Engineer: How does a helical binder meet a site where an exposed loop backbone and a few greasy side chains lie among positive charges? That is the problem posed by the target, an acylphosphatase-2-like protein from Bilateria.

The target sequence is: MATGGKAESKTSVDFEVFGKVQGVFFRKNTQKTALSHGIVGWVKNTSQGTVQGQCQGTESKMKIMKEWLSKVGSKKSRIDNCDFKNERNIQSFEYRSFKITH

The starting minibinder, 79 residues long, is: NRRRREAKRRELRAKLREGRRYYEENYASASPEAKARARLFEAALNDLEMLLAEEVTTQEDLNFYESEHDRHYAAFQRQ

A model of the two together, with the target as the first chain:
């Protein structure tokens, strides 16, 4: 059965990354990785020592991004855990780019 | 503009040195609440140090990480 002619679904997910993830360029590398996969959203450091944000992209690209956030990270980071929440299908992206926020 | 960026980088190195000194002098005696704010300041210090170790930086990155430094420095100073 052919699936051609249907656009790939778009998804949104919230994330929070735990570990040695602040002060290791994690946010900058999150932004770079997201942009290279056409992912939009935002990322910030929290006062609890975590990195938190939201990613939106096509299903296949989001799979890549989630793998990066949970298993790869920036060169000097150590990822202890990554929570994904509010994963949902969306009709259109809610952001124009991927931004580091405060 | 290369000259402007080089001048900004020198300015930021001086800020980094001062911020590190302040952090080292004030962290141990800080309240638990102030130590939480200091954590974000330390992260900003570390990010700024890594940025300044790069050969090529954009003005946007210099401005962003200066703002992060100044914000969290001020927050830590308010104990």
């Amino acid at each position: 059965m052919a699936t051609g002619g249907k656009a790939e679904s778009k998804t949104s997910v919230d994330f929070e990354v735990f570990g040695k993830v602040q002060g290791v360029f994690f946010r900058k590398n999150t932004q770079k990785t997201a942009l290279s996969h056409g992912i939009v959203g935002w990322v910030k450091n929290t006062s609890q020592g975590t990195v938190q944000g939201q990613c939106q992209g096509t299903e296949s690209k989001m799979k890549i991004m989630k793998e990066w956030l949970s298993k790869v990270g920036s060169k000097k980071s150590r990822i202890d855990n990554c929570d994904f929440k509010n994963e949902r299908n969306i009709q259109s992206f809610e952001y124009r780019s991927f931004k580091i926020t405060h | 503009n290369r000259r402007r960026r080089e001048a900004k980088r020198r300015e930021l190195r001086a800020k980094l040195r001062e911020g590190r000194r302040y952090y080292e002098e004030n962290y141990a005696s800080a309240s638990p609440e102030a130590k939480a704010r200091a954590r974000l300041f330390e992260a900003a210090l570390n990010d700024l140090e890594m940025l300044l170790a790069e050969e090529v930086t954009t003005q946007e990155d210099l401005n962003f990480y200066e703002s992060e430094h100044d914000r969290h420095y001020a927050a830590f100073q308010r104990q």

Analyst: The binder faces that site with its second and third helices. Every structure and outcome here comes from computation, and none from measurement.

Engineer: The first step is N46Y, on helix 2, where the binder's Asn46 rests against the target's Gly23. Is predicted binding enhanced?

Analyst: No, diminished. The tyrosine reaches the target's Gly23, Val24 and Lys76, but the binder's Asp47 no longer packs against Gly23, nor its Met50 against Val24. The bulky ring may crowd its neighbours off the loop. Asn46 stays.

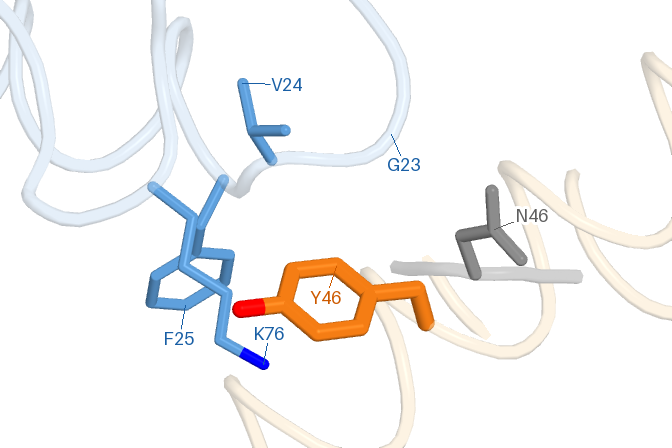
N46Y, with the old side chain gray, the new one orange, and the target's Gly23, Val24, Phe25 and Lys76 blue. Only one of the repeated predictions is pictured each time, with dashes for its possible hydrogen bonds; the text follows the consensus of the predictions, so the two can differ.

Engineer: On helix 3, the binder's Glu68 forms a salt bridge with the target's Arg27, and both touches and hydrogen-bonds to its His102. Tell me whether E68I leaves modelled binding better or worse than the start.

Analyst: Far worse. The variant cannot be placed reliably on the target, so its contacts are unknown. Isoleucine offers neither a charge nor a side-chain hydrogen bond, which probably accounts for the loss.

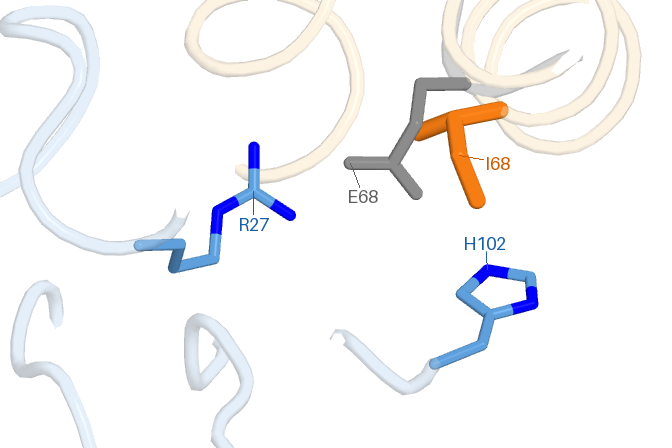
E68I beside the target's Arg27 and His102.

Engineer: The binder's Arg71, a turn further along, lies against the target's His102. With R71Y, is the binder predicted to become less sticky?

Analyst: No, it is predicted to become far stickier, and this is now the best design so far. Tyr71 also lies against His102, and a flat ring may suit histidine better than a flexible, positive arginine does. Meanwhile, the target's Lys28 switches its salt bridge from the binder's Asp61 to Glu60 and gains contact with the binder's Phe64.

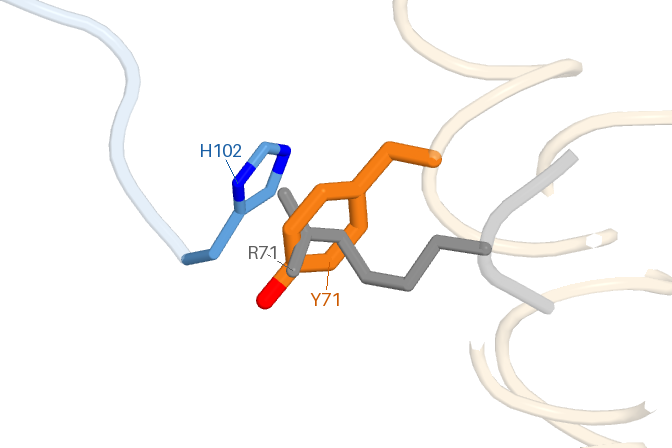
R71Y beside the target's His102.

Engineer: With Tyr71 carried forward, the next mutation is H69F. The binder's His69, on helix 3, has no lasting contact with the target. Does this enhance computed binding?

Analyst: No, it is essentially unaltered. Phenylalanine finds no steady partner either, so its greasy surface probably goes unused. His69 is retained.

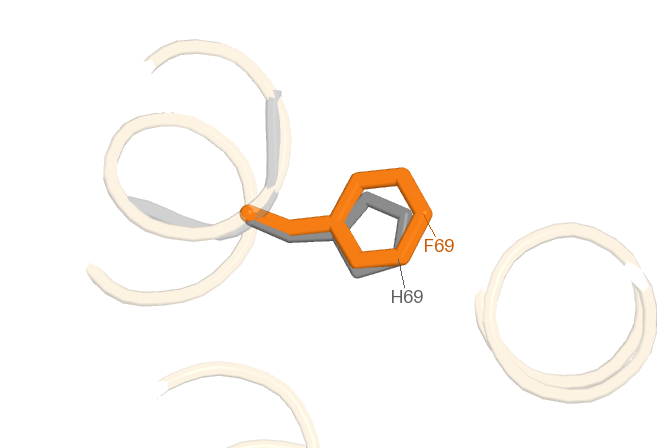
H69F, with no target residue near enough to draw.

Engineer: The binder's Phe64, on helix 3, sits against the target's Lys28 and Ile100. Is G at that position, the F64G variant, expected to bind better or worse than the best design so far?

Analyst: Much worse. Glycine makes no stable contact. Lys28 returns from the binder's Glu60 to Asp61 and meets the binder's Tyr65, but this apparently cannot replace the ring's packing. Glycine may also loosen the helix.

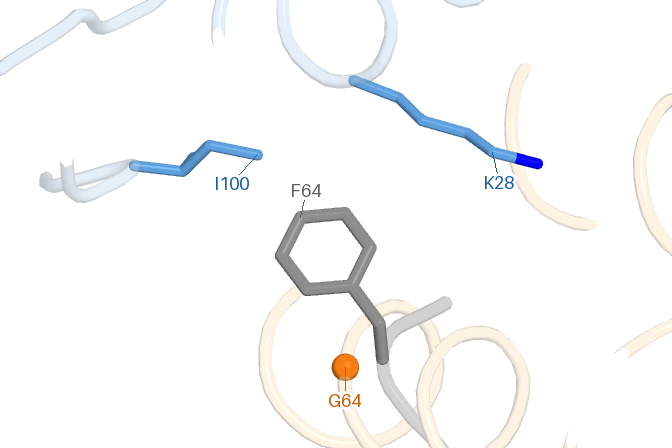
F64G with the target's Lys28 and Ile100.

Engineer: The binder's His72, also on helix 3, only grazes the target's His102. Does H72N make the binder less sticky in the predictions?

Analyst: No, about equally sticky. Asparagine has no persistent contact, which suggests that the original light touch contributes little. The mutation is not kept.

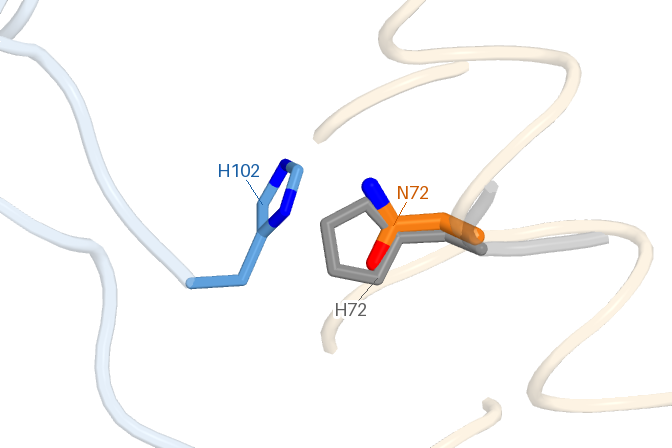
H72N near the target's His102.

Engineer: On helix 2, the binder's Ala36 just brushes the target's Ser47. Is predicted binding enhanced by A36Q?

Analyst: No, essentially unchanged. The longer glutamine does settle against Ser47, but restraining a flexible polar side chain may cost about what the contact earns. Ala36 stays.

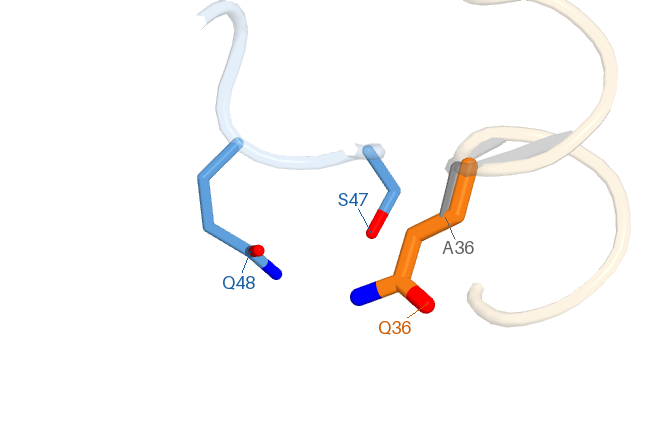
A36Q with the target's Ser47 and Gln48.

Engineer: The binder's Tyr65, on helix 3, leans on the target's Phe25. Tell me whether Y65F, which removes the hydroxyl, leaves modelled binding better or worse.

Analyst: Worse, so tyrosine remains. Phenylalanine still meets Phe25 and also touches the target's Lys28, so the contacts do not explain the drop.

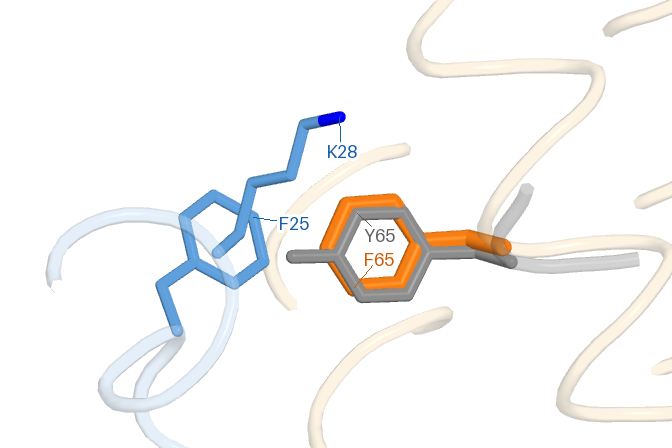
Y65F with the target's Phe25 and Lys28.

Engineer: The binder's Asp47, on helix 2, packs against the target's Gly23 and Phe25, hydrogen-bonds to the backbone of Val24 and Phe25, and forms a salt bridge with Arg27. With D47E, is the binder expected to become less sticky?

Analyst: No, it is predicted to be stickier, making this the best design so far. Glutamate keeps all those interactions, while the binder's Leu40 loses contact with the target's Thr46. With no new partner to explain the gain, one possibility is that the extra methylene lets the carboxylate meet the loop and Arg27 with less strain.

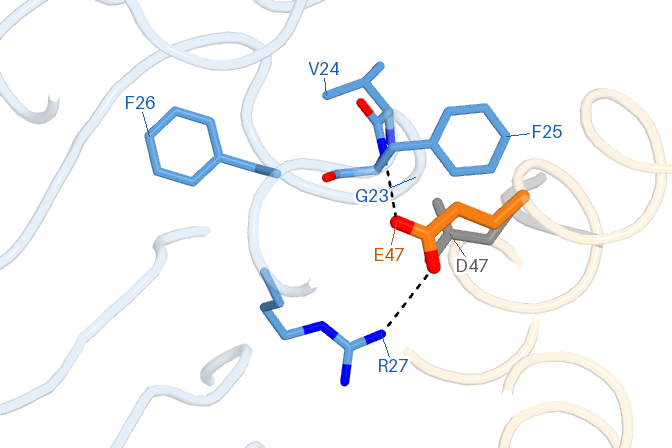
D47E with the target's Gly23, Val24, Phe25, Phe26 and Arg27.

Engineer: The binder now carries Glu47 and Tyr71. Its Leu51, on helix 2, touches the target's Phe25. Does L51F enhance computed binding?

Analyst: No, it is about the same. The new ring also touches Phe25, and the target's Lys28 trades the binder's Glu60 for Asp61. Leucine seems to supply enough nonpolar surface already, and it stays.

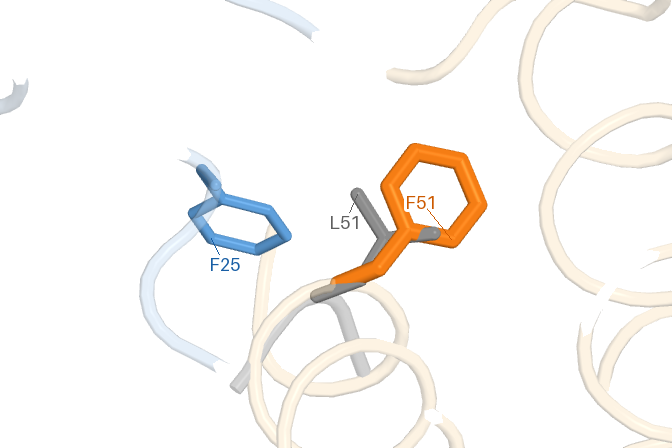
L51F beside the target's Phe25.

Engineer: The binder's Glu68 still pairs with the target's Arg27 and hydrogen-bonds to its His102. Does shortening it with E68D leave predicted binding better or worse?

Analyst: Neither; the predictions look about equal. Aspartate preserves both interactions, though the binder's Asn46 slips off the target's Gly23. The carboxylate appears to matter more here than the length of its tether. Glu68 is retained.

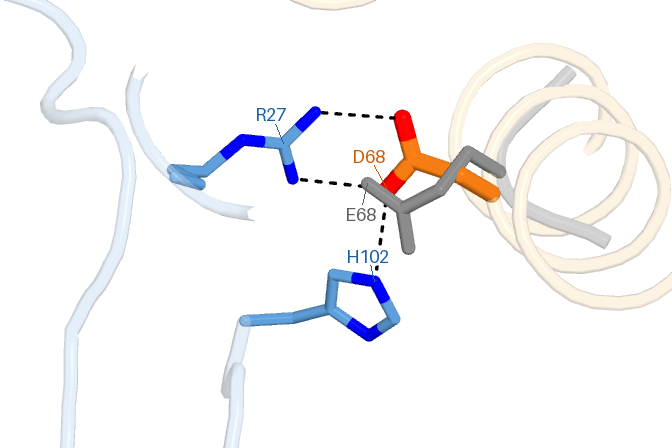
E68D with the target's Arg27 and His102.

Engineer: This step repeats Y65F, now with Glu47 in the binder. Tyr65 rests on the target's Phe25 as before. Does the modelled binder become less sticky?

Analyst: No, about equally sticky this time, and Tyr65 stays. Phe65 touches the target's Phe25 and Lys28, while the binder's Leu51 loses Phe25. The same mutation ranks worse alongside Asp47, so the hydroxyl's value may depend on the surrounding interface.

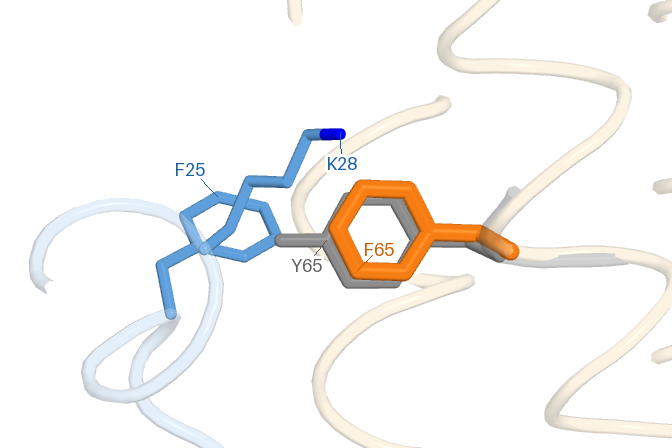
Y65F beside the target's Phe25 and Lys28.

Engineer: E68S puts a small polar residue in place of the binder's glutamate that engages the target's Arg27 and His102. Is predicted binding enhanced?

Analyst: No, greatly diminished. Serine hardly reaches either partner, and the binder's Phe64 loses the target's Lys28. With aspartate tolerated and isoleucine and serine both very costly, the likely requirement is a negative charge within reach of Arg27.

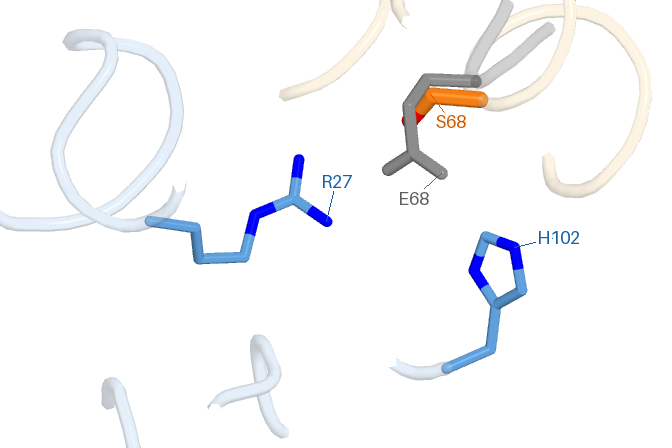
E68S near the target's Arg27 and His102.

Engineer: The binder's Tyr71 lies against the target's His102. Tell me whether Y71Q leaves computed binding better or worse than the best design so far.

Analyst: Worse. Glutamine hydrogen-bonds to His102 in place of the packing. Tyrosine outranks both arginine and glutamine, which suggests that this histidine is better served by a broad aromatic surface.

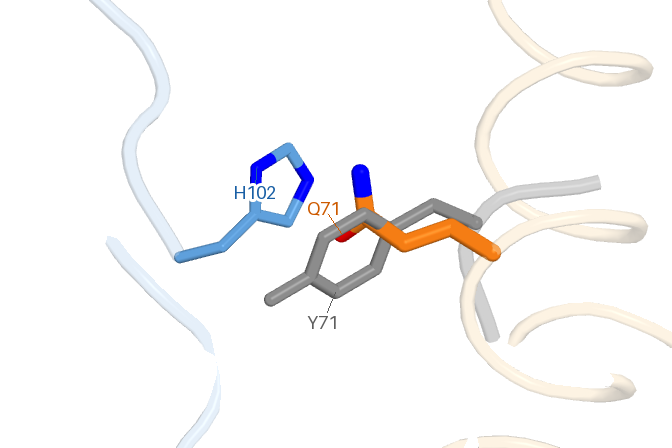
Y71Q beside the target's His102.

Engineer: Back at the binder's Leu51, which contacts the target's Phe25, is L51Y expected to make the binder less sticky?

Analyst: No, about equally sticky in the predictions. Tyrosine keeps the Phe25 contact, the target's Lys28 moves from the binder's Glu60 to Asp61, and the binder's Asn46 leaves the target's Gly23. As with phenylalanine, there seems to be room for a ring but no reward, so leucine remains.

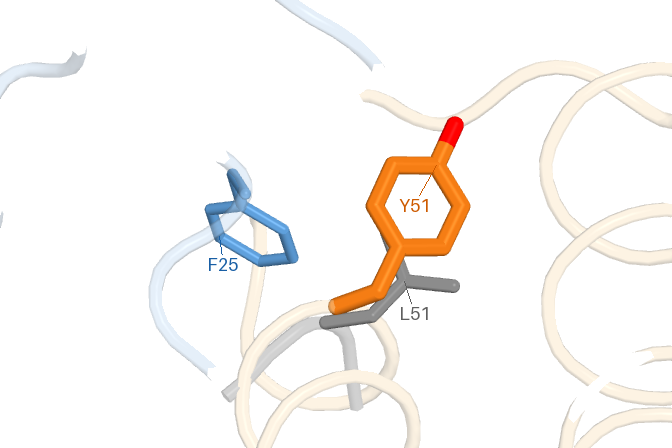
L51Y beside the target's Phe25.

Engineer: The binder's Glu60, on helix 3, forms a salt bridge with the target's Lys28. Is modelled binding enhanced by E60L?

Analyst: No, essentially unaltered, and Glu60 stays. Leucine gives up the bridge and makes no steady contact. That pairing comes and goes among the variants, so it is probably worth little, as is common for salt bridges exposed to water.

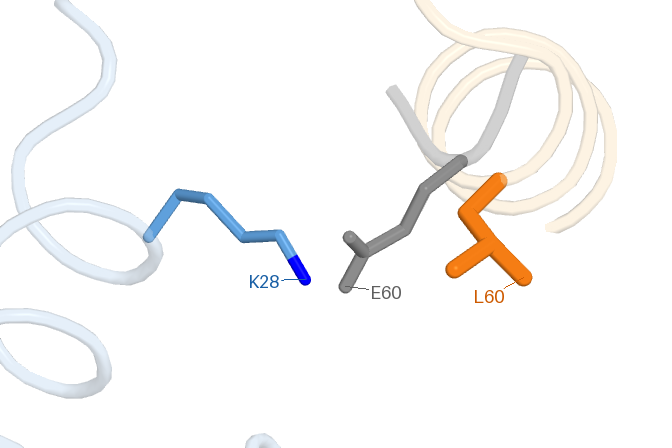
E60L near the target's Lys28.

Engineer: Y65D replaces the binder's ring against the target's Phe25 with a short acid. Is predicted binding better or worse?

Analyst: Far worse. Aspartate holds no contact. The binder's Phe64 shifts from the target's Lys28 to Phe25, its Leu51 loses Phe25, and its Glu47 loses the hydrogen bond to the target's Val24 backbone. Since phenylalanine is much better tolerated, a ring at position 65 probably supports the whole cluster around Phe25.

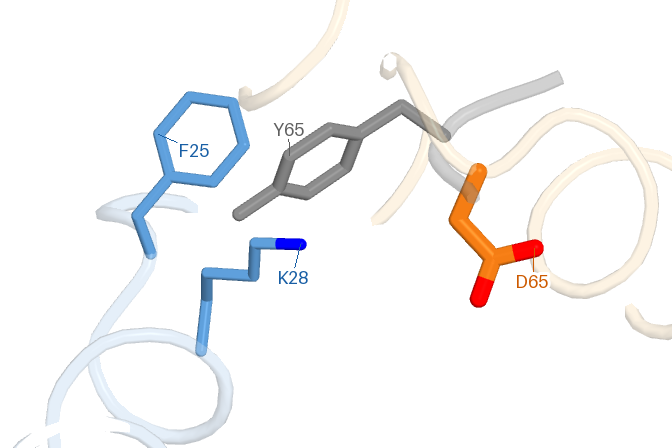
Y65D with the target's Phe25 and Lys28.

Engineer: Which design ranks best overall?

Analyst: The one carrying D47E and R71Y. It is predicted to bind far better than the start, and its interface is modelled with confidence.

Its sequence is: NRRRREAKRRELRAKLREGRRYYEENYASASPEAKARARLFEAALNELEMLLAEEVTTQEDLNFYESEHDYHYAAFQRQ

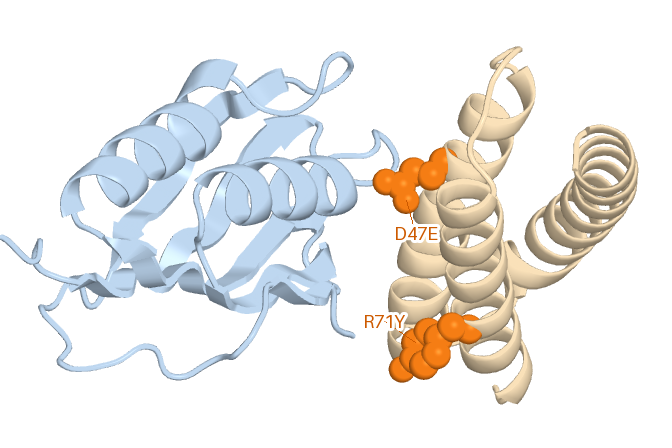
The whole final complex, with the target pale blue, the binder pale orange, and the side chains changed by D47E and R71Y as orange spheres.

Engineer: What does this target want from a binder?

Analyst: The predictions favor acids at binder positions 47 and 68, both paired with the target's Arg27. At 47, which also hydrogen-bonds to the target's loop backbone, glutamate outranks aspartate. At 68, either acid serves.

Around those charges they favor rings on the binder: Phe64 against the target's Lys28 and Ile100, Tyr65 against its Phe25, and Tyr71 against its His102. The binder's Met50 and Leu51 complete the nonpolar cover of Phe25, with no gain from a ring at 51. The mutations tried at binder positions 36, 60, 69 and 72 make little difference.

They disfavor removing the acid at 68, stripping the ring from 64, 65 or 71, and putting a bulky tyrosine at 46 beside the target's loop.